# Mutating an antibody Fv against the Homer1 WH1 domain

Target, the WH1 domain of human Homer protein homolog 1: MGEQPIFSTRAHVFQIDPNTKKNWVPTSKHAVTVSYFYDSTRNVYRIISLDGSKAIINSTITPNMTFTKTSQKFGQWADSRANTVYGLGFSSEHHLSKFAEKFQEFKEAA

Starting Fv: VH: QITLKESGPTLVKPTQTLTLTCTVSGFSLNDYGVHWIRQPPGKALEWLGVIVNEDLYIYNAAFMSRLTITKDNSKNQVVLTMNNMDPVDTATYYCARLHEYYPHFAYWGQGTLVTVSS VL: DIQMTQSPSSLSASVGDRVTITCKASQDIEGYLAWYQQKPGKAPKLLIYDHNKLQTGVPDRFSGSGYGTDFTFTISSLQPEDIATYFCQQELSNIATFGQGTKLEIK

Predicted structure:
């Protein structure tokens, strides 16, 4: 699938611990690129993050998803297809807010 | 030791298709994508694209209509195909790999000059 | 796309001089910027990442600074082996974009 990133940021990536469903487990050691992509083949928006060749996030945005800001620098969303909750830690409140704005924008465009 | 090496023709006629092969060692193509970057003589580097896996590849929008990148994990090879070559496509072509954690190119091939002329 | 504009395009200096090169991003990239050295006929070599972190094995006469959109690369005391073209790259996006380069020559 040939796709173009339409918005990029850097963040630390986390997933909810599948055993406890309460603790965050880091899936990146460093801040990594997290991007919104438009998939023109399927006409959907996705959030993709890569650590090497590994897709540590590949989440299709659906109308029933919500991005929740849980602190000044951390936000999350549930992905039922991936059966996980993704968490992002940002360097600033500004970058968190910008990511959240884009989430809502692309959710509404879907 | 991580290495990348470009191979293929050094002269191509206008309208022909260029095929370049990057042969890698010291890492698995299952773990890291190989990027293609070119540099016209005396000009800036231009990023062309990357294949991450069979479900995800990213091409520079300026080239995506005529560019294909494929890989063969068993041969440790990544192949660049560029259709409809023009004299302005004369450049040194590099294959490169990102750093393990940062999105900068820590590993480069030696490059191969491709000349497009009649 | 994030465009990188570099200045000057060429520079001539004497051994021992302080050399400064600038790079501007078309949008805020925080500190996610790398600097490369490219000698004639060779592939680029990474010098600096995360705007100011020195790659292993790179002499400390090379340094970087800046944040947001404006970045500076400095050679504190130019050496003869530093003849090369230098360029920046933003480290924010999945699409790599490079400055056009600065060709550095020794007087």
């Amino acid at each position: 699938m040939g796709e173009q990133p339409i918005f990029s940021t850097r963040a630390h990536v986390f997933q909810i611990d599948p055993n406890t469903k309460k603790n965050w487990v880091p899936t990146s050691k460093h801040a990594v690129t997290v991007s919104y992509f438009y998939d023109s083949t399927r006409n959907v928006y996705r959030i993709i993050s890569l650590d090497g060749s590994k897709a540590i996030i590949n989440s299709t945005i659906t109308p029933n998803m919500t991005f929740t800001k849980t602190s000044q620098k951390f936000g999350q969303w549930a992905d039922s297809r991936a059966n996980t909750v993704y968490g992002l830690g940002f360097s600033s409140e500004h970058h968190l807010s910008k990511f959240a704005e884009k989430f809502q924008e692309f959710k509404e465009a879907a | 030791q991580i290495t990348l090496k470009e191979s293929g023709p050094t002269l191509v006629k206008p309208t022909q298709t260029l095929t370049l092969t990057c042969t890698v060692s010291g890492f698995s193509l299952n773990d890291y994508g190989v990027h293609w970057i070119r540099q016209p003589p005396g000009k800036a580097l231009e990023w062309l694209g990357v294949i991450v896996n069979e479900d995800l590849y990213i091409y520079n929008a300026a080239f995506m209509s005529r560019l294909t990148i494929t890989k063969d994990n068993s041969k440790n090879q990544v192949v660049l195909t560029m259709n409809n070559m023009d004299p302005v496509d004369t450049a040194t072509y590099y294959c490169a790999r990102l750093h393990e954690y940062y999105p900068h190119f820590a590993y480069w091939g030696q490059g191969t000059l491709v000349t497009v002329s009649s | 796309d994030i465009q990188m504009t570099q200045s000057p395009s060429s520079l001539s200096a004497s051994v021992g001089d302080r050399v400064t090169i600038t790079c501007k991003a078309s949008q805020d990239i925080e500190g996610y910027l790398a600097w490369y050295q490219q000698k004639p006929g060779k592939a680029p070599k990474l010098l600096i990442y995360d705007h100011n972190k020195l790659q292993t094995g790179v002499p400390d006469r090379f340094s970087g600074s800046g944040y947001g959109t404006d970045f500076t690369f400095t050679i504190s005391s130019l050496q003869p082996e530093d003849i090369a073209t230098y360029f920046c790259q933003q480290e924010l996006s999945n699409i790599a974009t490079f400055g056009q380069g600065t060709k550095l020559e020794i007087k």

Binder residues carry H: (heavy) or L: (light) and are numbered sequentially along each chain; unprefixed residues are the target's. Initially, the heavy chain covered the Leu50–Ser53 turn and the N-terminus, while the light chain met strand residues Thr9, Arg10, Thr33, Ser35 and Phe37, plus helical His95. All structures and binding effects here were computed, not measured.

## H:Leu98Met/L:Asn94Pro/L:Ile95Leu

In CDR-L3, L:Asn94 hydrogen-bonded to Ser35 and touched Phe37, while L:Ile95 lay against Gln4 and Pro5. H:Leu98 had no stable contact. The mutations impaired predicted binding. Proline, lacking a polar side chain, lost the Ser35 bond, and L:Leu95 only grazed Pro5, suggesting a poorer loop fit.

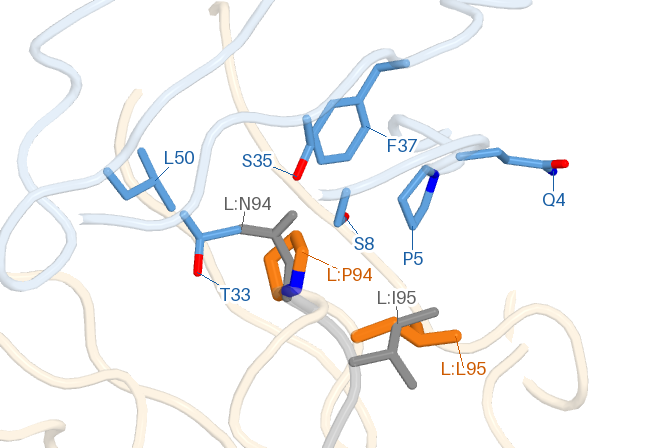
L:Asn94Pro/L:Ile95Leu near Pro5, Ser35 and Phe37, with old side chains gray, new ones orange and target residues blue. Here and below, any dashes link polar atoms that lie close in one sampled model; a bond that most other predictions lack is treated as absent in the text.

## H:Gly33Leu/H:Pro103Asn/L:His51Ala

The H:Gly33 backbone bonded to Ser53, H:Pro103 touched Arg10, and L:His51 had no lasting partner. The modelled variant bound slightly more tightly and became the parent. H:Leu33 rested on Ser53 and the H:Asn103 amide bonded to Thr33, perhaps outweighing lost bonds to Ser35 and Ser91.

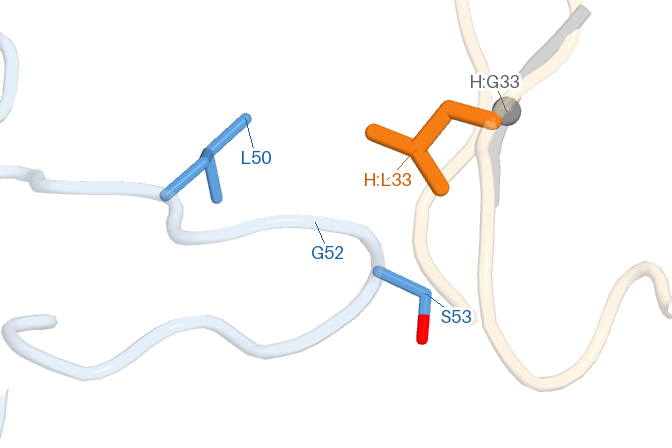
H:Gly33Leu beside Leu50, Gly52 and Ser53.

## H:Asp31Glu/H:Glu100Arg/L:Glu30Met

H:Asp31 shared a backbone bond with Ser53, L:Glu30 bonded to His95, and H:Glu100 in CDR-H3 was unengaged. This variant was predicted to be stickier toward the target and was carried forward. H:Arg100 formed a salt bridge with Asp51 and a backbone bond with Gly52, L:Met30 met Thr9 and His95, and H:Glu31 kept its bond. Reversing the charge beside Asp51 probably helped, though that mutation was not isolated.

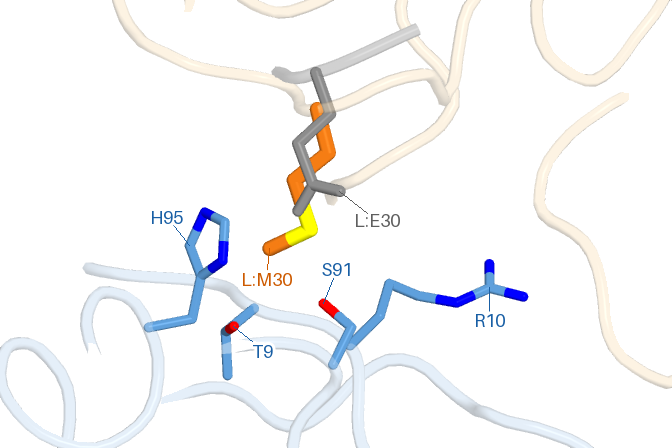
L:Glu30Met near Thr9, Arg10 and His95.

## H:Glu31Gln/H:Tyr57Glu/L:Leu92His

H:Glu31 bonded to Ser53, H:Tyr57 covered Met1 and Gly2, and L:Leu92 spanned Ser8 to Arg10. The variant was expected to lower affinity. H:Gln31 kept Ser53, H:Glu57 shifted to Glu3, and L:His92 lost Thr9 and Arg10. Histidine may have fitted that strand less well than leucine.

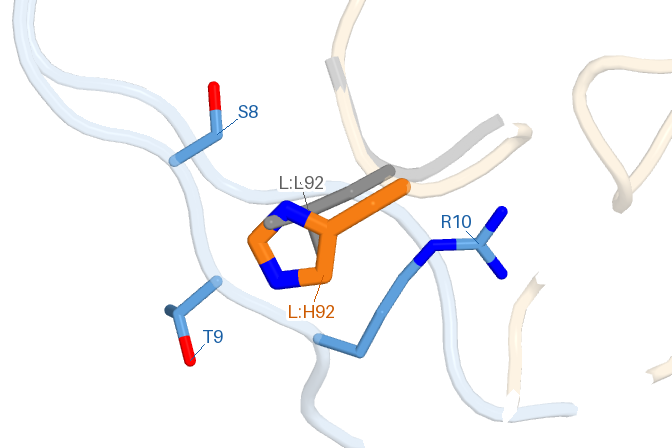
L:Leu92His beside Ser8, Thr9 and Arg10.

## H:Leu33Ile/L:Met30Glu/L:Ile95Leu

H:Leu33 touched Gly52 and Ser53, L:Met30 touched Thr9 and His95, and L:Ile95 touched Pro5. With these mutations, computed binding was worse. H:Ile33 kept its partners and L:Leu95 added Gln4, but L:Glu30 gave up Thr9 while bonding to His95. That site may prefer a nonpolar side chain.

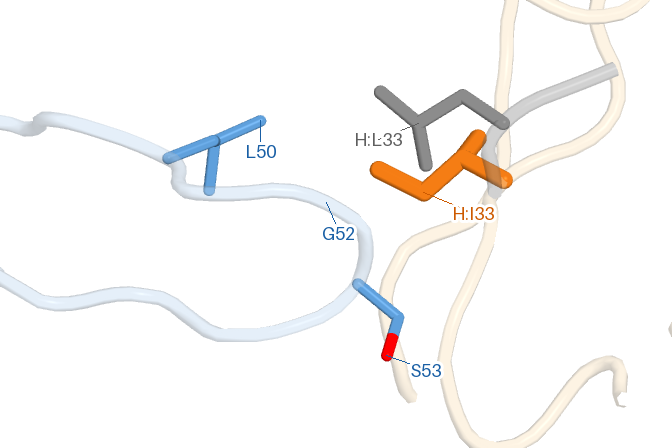
H:Leu33Ile beside Leu50, Gly52 and Ser53.

## H:Asn30Thr/L:Glu91Thr/L:Ile95Leu

The H:Asn30 backbone bonded to Ser53, L:Glu91 brushed Arg10 and Thr33, and L:Ile95 met Pro5. The combination seemed unfavorable to predicted binding. H:Thr30 kept its bond, L:Thr91 gained a backbone bond to Arg10, and L:Leu95 added Gln4. The cost may have lain elsewhere, in lost contacts with Gly52, Ser8 and Ser35.

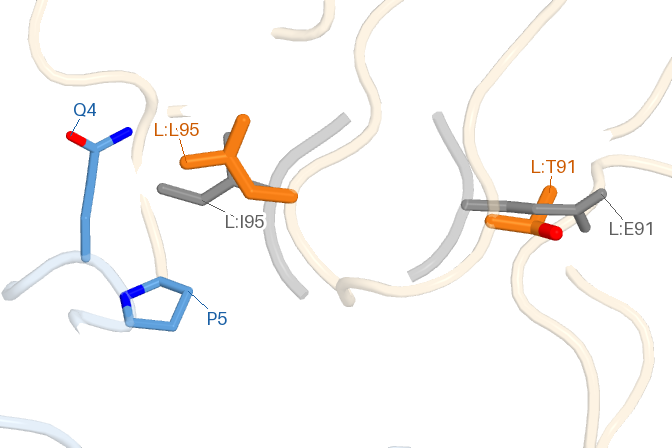
L:Glu91Thr/L:Ile95Leu with Gln4 and Pro5.

## H:Leu98Arg/H:Tyr102Ser

In CDR-H3, H:Leu98 lacked a stable partner and H:Tyr102 only grazed Arg10. The pair improved predicted binding, giving a new parent. H:Ser102 hydrogen-bonded to Arg10, H:Arg98 brushed Leu50 and Gly52, and neighboring H:Tyr101 settled against Asp51. Serine's shorter reach may have suited Arg10, and extra positive charge may have complemented Asp51.

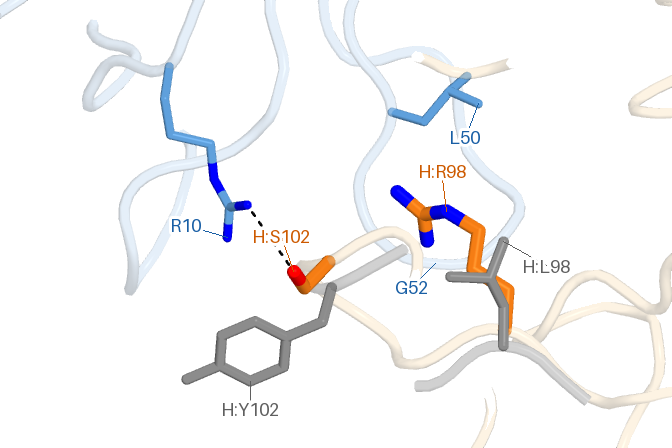
H:Leu98Arg/H:Tyr102Ser near Arg10, Leu50 and Gly52.

## H:Val52Trp/L:Tyr32Phe/L:Asn94Phe

H:Val52 touched Leu50, L:Tyr32 touched Arg10, and L:Asn94 engaged Ser35 and Phe37. The modelled variant bound less tightly. H:Trp52 and L:Phe32 kept their partners, while L:Phe94 spread onto Thr33 and Leu50 but could not hydrogen-bond to Ser35. Added bulk apparently did not repay that loss and reduced Arg10 contact elsewhere.

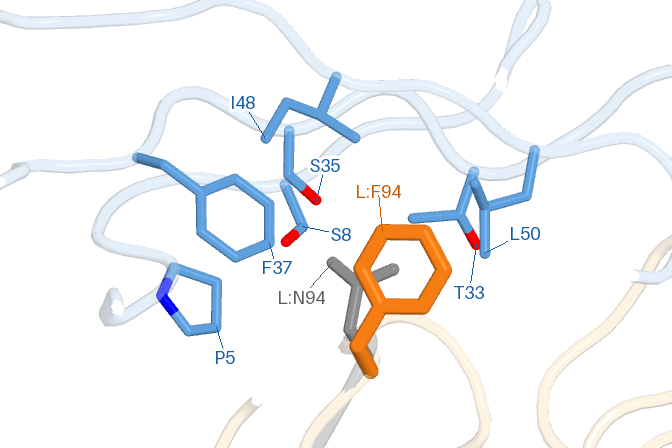
L:Asn94Phe among Thr33, Ser35, Phe37 and Leu50.

## H:Leu33Asn/H:Asp55Asn

H:Leu33 rested on Ser53, and H:Asp55 skimmed Arg46. The variant was predicted to be no more or less sticky, so the parent stayed. H:Asn33 bonded to the Gly52 backbone and H:Asn55 grazed Met1. Backbone bonds lost by H:Glu31 and H:Arg100 may have cancelled any gain.

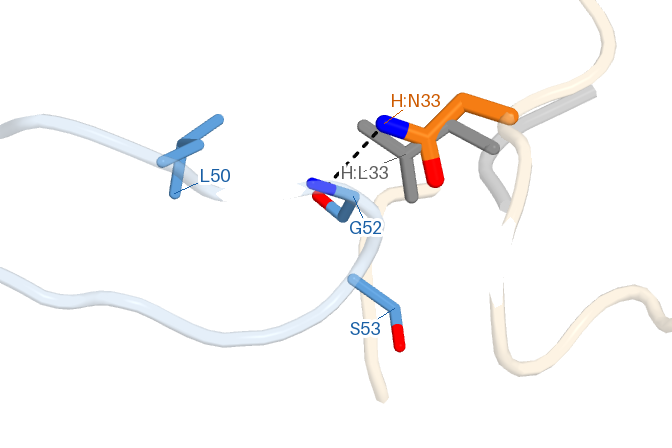
H:Leu33Asn beside Leu50, Gly52 and Ser53.

## L:Gly31Lys/L:Leu33Val

Neither original CDR-L1 residue consistently touched the target. The mutations were expected to leave affinity intact and were not kept. The replacements also lacked stable contacts, which probably explained the tolerance.

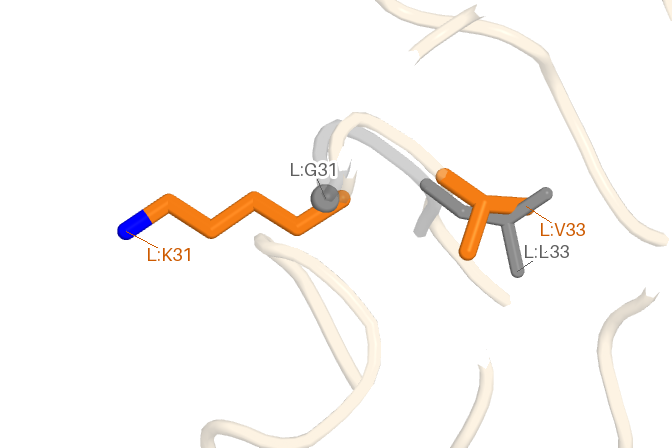
L:Gly31Lys/L:Leu33Val, with no target residue near enough to draw.

## H:Tyr57Lys/L:Met30Glu/L:Asn94Thr

H:Tyr57 touched Met1, L:Met30 lay against Arg10 and His95, and L:Asn94 engaged Ser35 and Phe37. With these mutations, computed binding was far worse. H:Lys57 moved to Glu3, L:Glu30 lost Arg10, and L:Thr94 lost both partners. Backbone bonds from CDR-H1 to Ser53 also disappeared. Weakening several patches together probably made the drop so large.

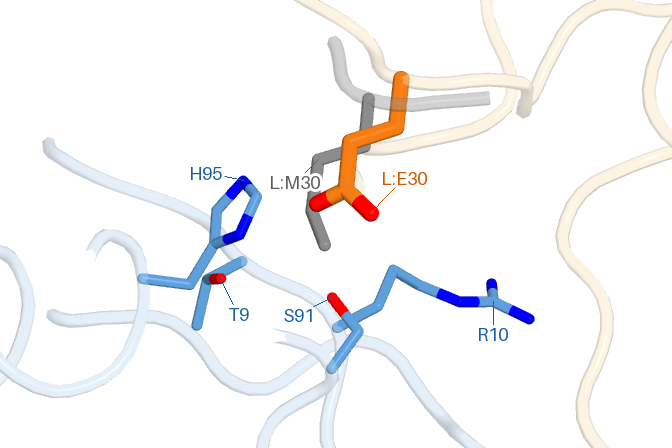
L:Met30Glu near Thr9, Arg10 and His95.

## H:Asn30Thr/H:Asn53Ser/H:Tyr57Lys

The H:Asn30 backbone bonded to Ser53, H:Asn53 was unengaged, and H:Tyr57 touched Met1. The set seemed inconsequential for predicted binding, and the parent remained. H:Thr30 kept its bond and H:Lys57 again paired with the Glu3 backbone. This tolerance pointed to the light-chain mutations as the preceding variant's likely liability.

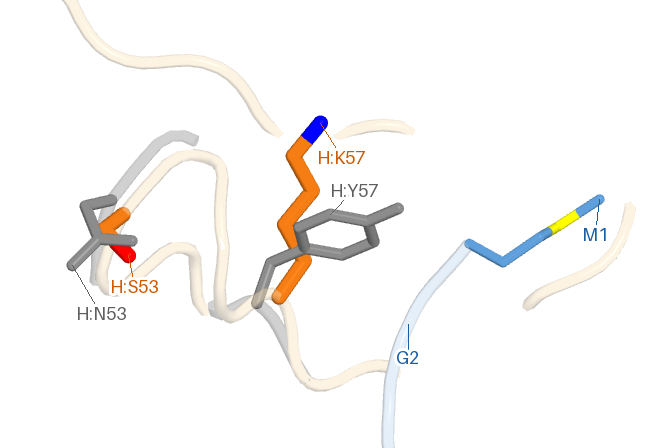
H:Asn53Ser/H:Tyr57Lys with Met1 and Gly2.

## H:Arg98Ala/L:Asp28Asn/L:Leu92Thr

H:Arg98 brushed Leu50 and Gly52, L:Asp28 bonded to His95, and L:Leu92 covered Ser8 and Thr9. The mutations impaired predicted binding. H:Ala98 lost contact, L:Asn28 merely grazed His95, and the shorter L:Thr92 no longer packed against Ser8. Any of these could have contributed.

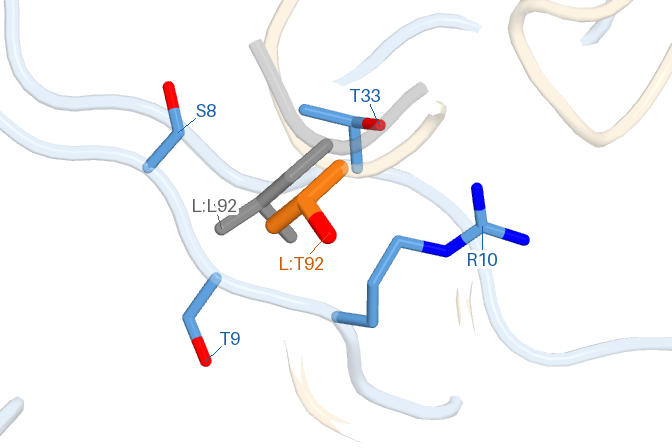
L:Leu92Thr beside Ser8, Thr9, Arg10 and Thr33.

## H:Arg100His/L:Leu92Gln

H:Arg100 held the Asp51 salt bridge, and L:Leu92 covered Ser8 and Thr9. The modelled variant bound slightly less tightly. H:His100 replaced the bridge with a hydrogen bond, while L:Gln92 lost Thr9 but bonded to the Ser8 backbone. These substitute bonds may have limited the cost.

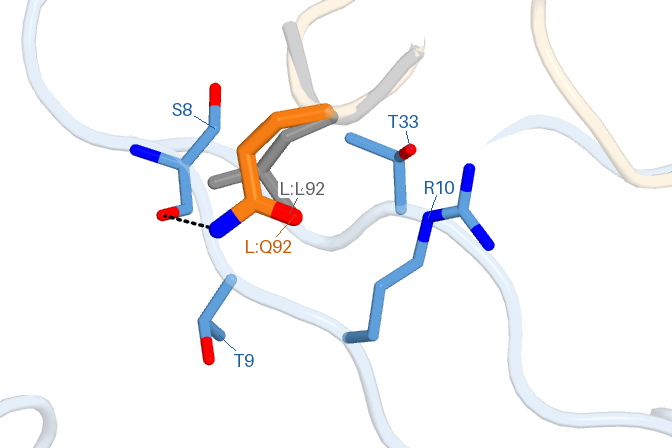
L:Leu92Gln beside Ser8, Thr9, Arg10 and Thr33.

## The resulting design

The best design carried H:Asp31Glu/H:Gly33Leu/H:Leu98Arg/H:Glu100Arg/H:Tyr102Ser/H:Pro103Asn and L:Glu30Met/L:His51Ala. It was predicted to bind far better than the start, with a confidently modelled interface.

Final Fv: VH: QITLKESGPTLVKPTQTLTLTCTVSGFSLNEYLVHWIRQPPGKALEWLGVIVNEDLYIYNAAFMSRLTITKDNSKNQVVLTMNNMDPVDTATYYCARRHRYSNHFAYWGQGTLVTVSS VL: DIQMTQSPSSLSASVGDRVTITCKASQDIMGYLAWYQQKPGKAPKLLIYDANKLQTGVPDRFSGSGYGTDFTFTISSLQPEDIATYFCQQELSNIATFGQGTKLEIK

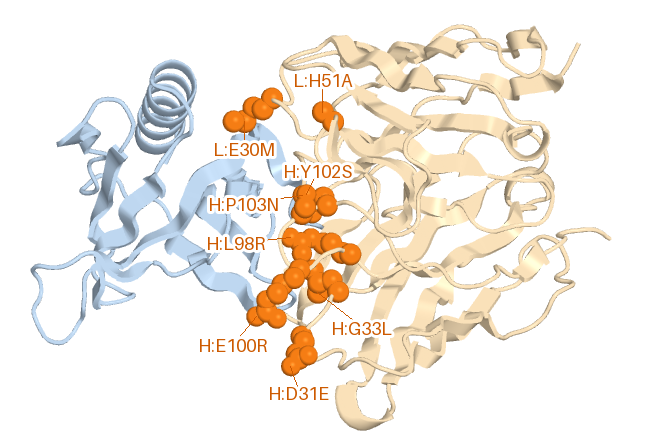
The final complex, with the target pale blue, the binder pale orange and mutated side chains as orange spheres.

## What the predictions favored

Because mutations came in groups, each positional preference remained an inference. In CDR-H3, the predictions favored H:Arg100 opposite Asp51, H:Arg98 near the same turn, and small polar side chains, H:Ser102 and H:Asn103, bonding to Arg10 and Thr33. On the light chain, they favored nonpolar L:Met30 against His95, L:Leu92 across Ser8 and Thr9, and L:Ile95 on Pro5, with the L:Asn94 amide beside Ser35 and Phe37.

CDR-H1 held Ser53 largely through its backbone and tolerated some substitution, as did H:Tyr57. The predictions argued against restoring L:Glu30, introducing L:Ile95Leu, or replacing L:Leu92 or L:Asn94, since every variant that did so fell behind its parent.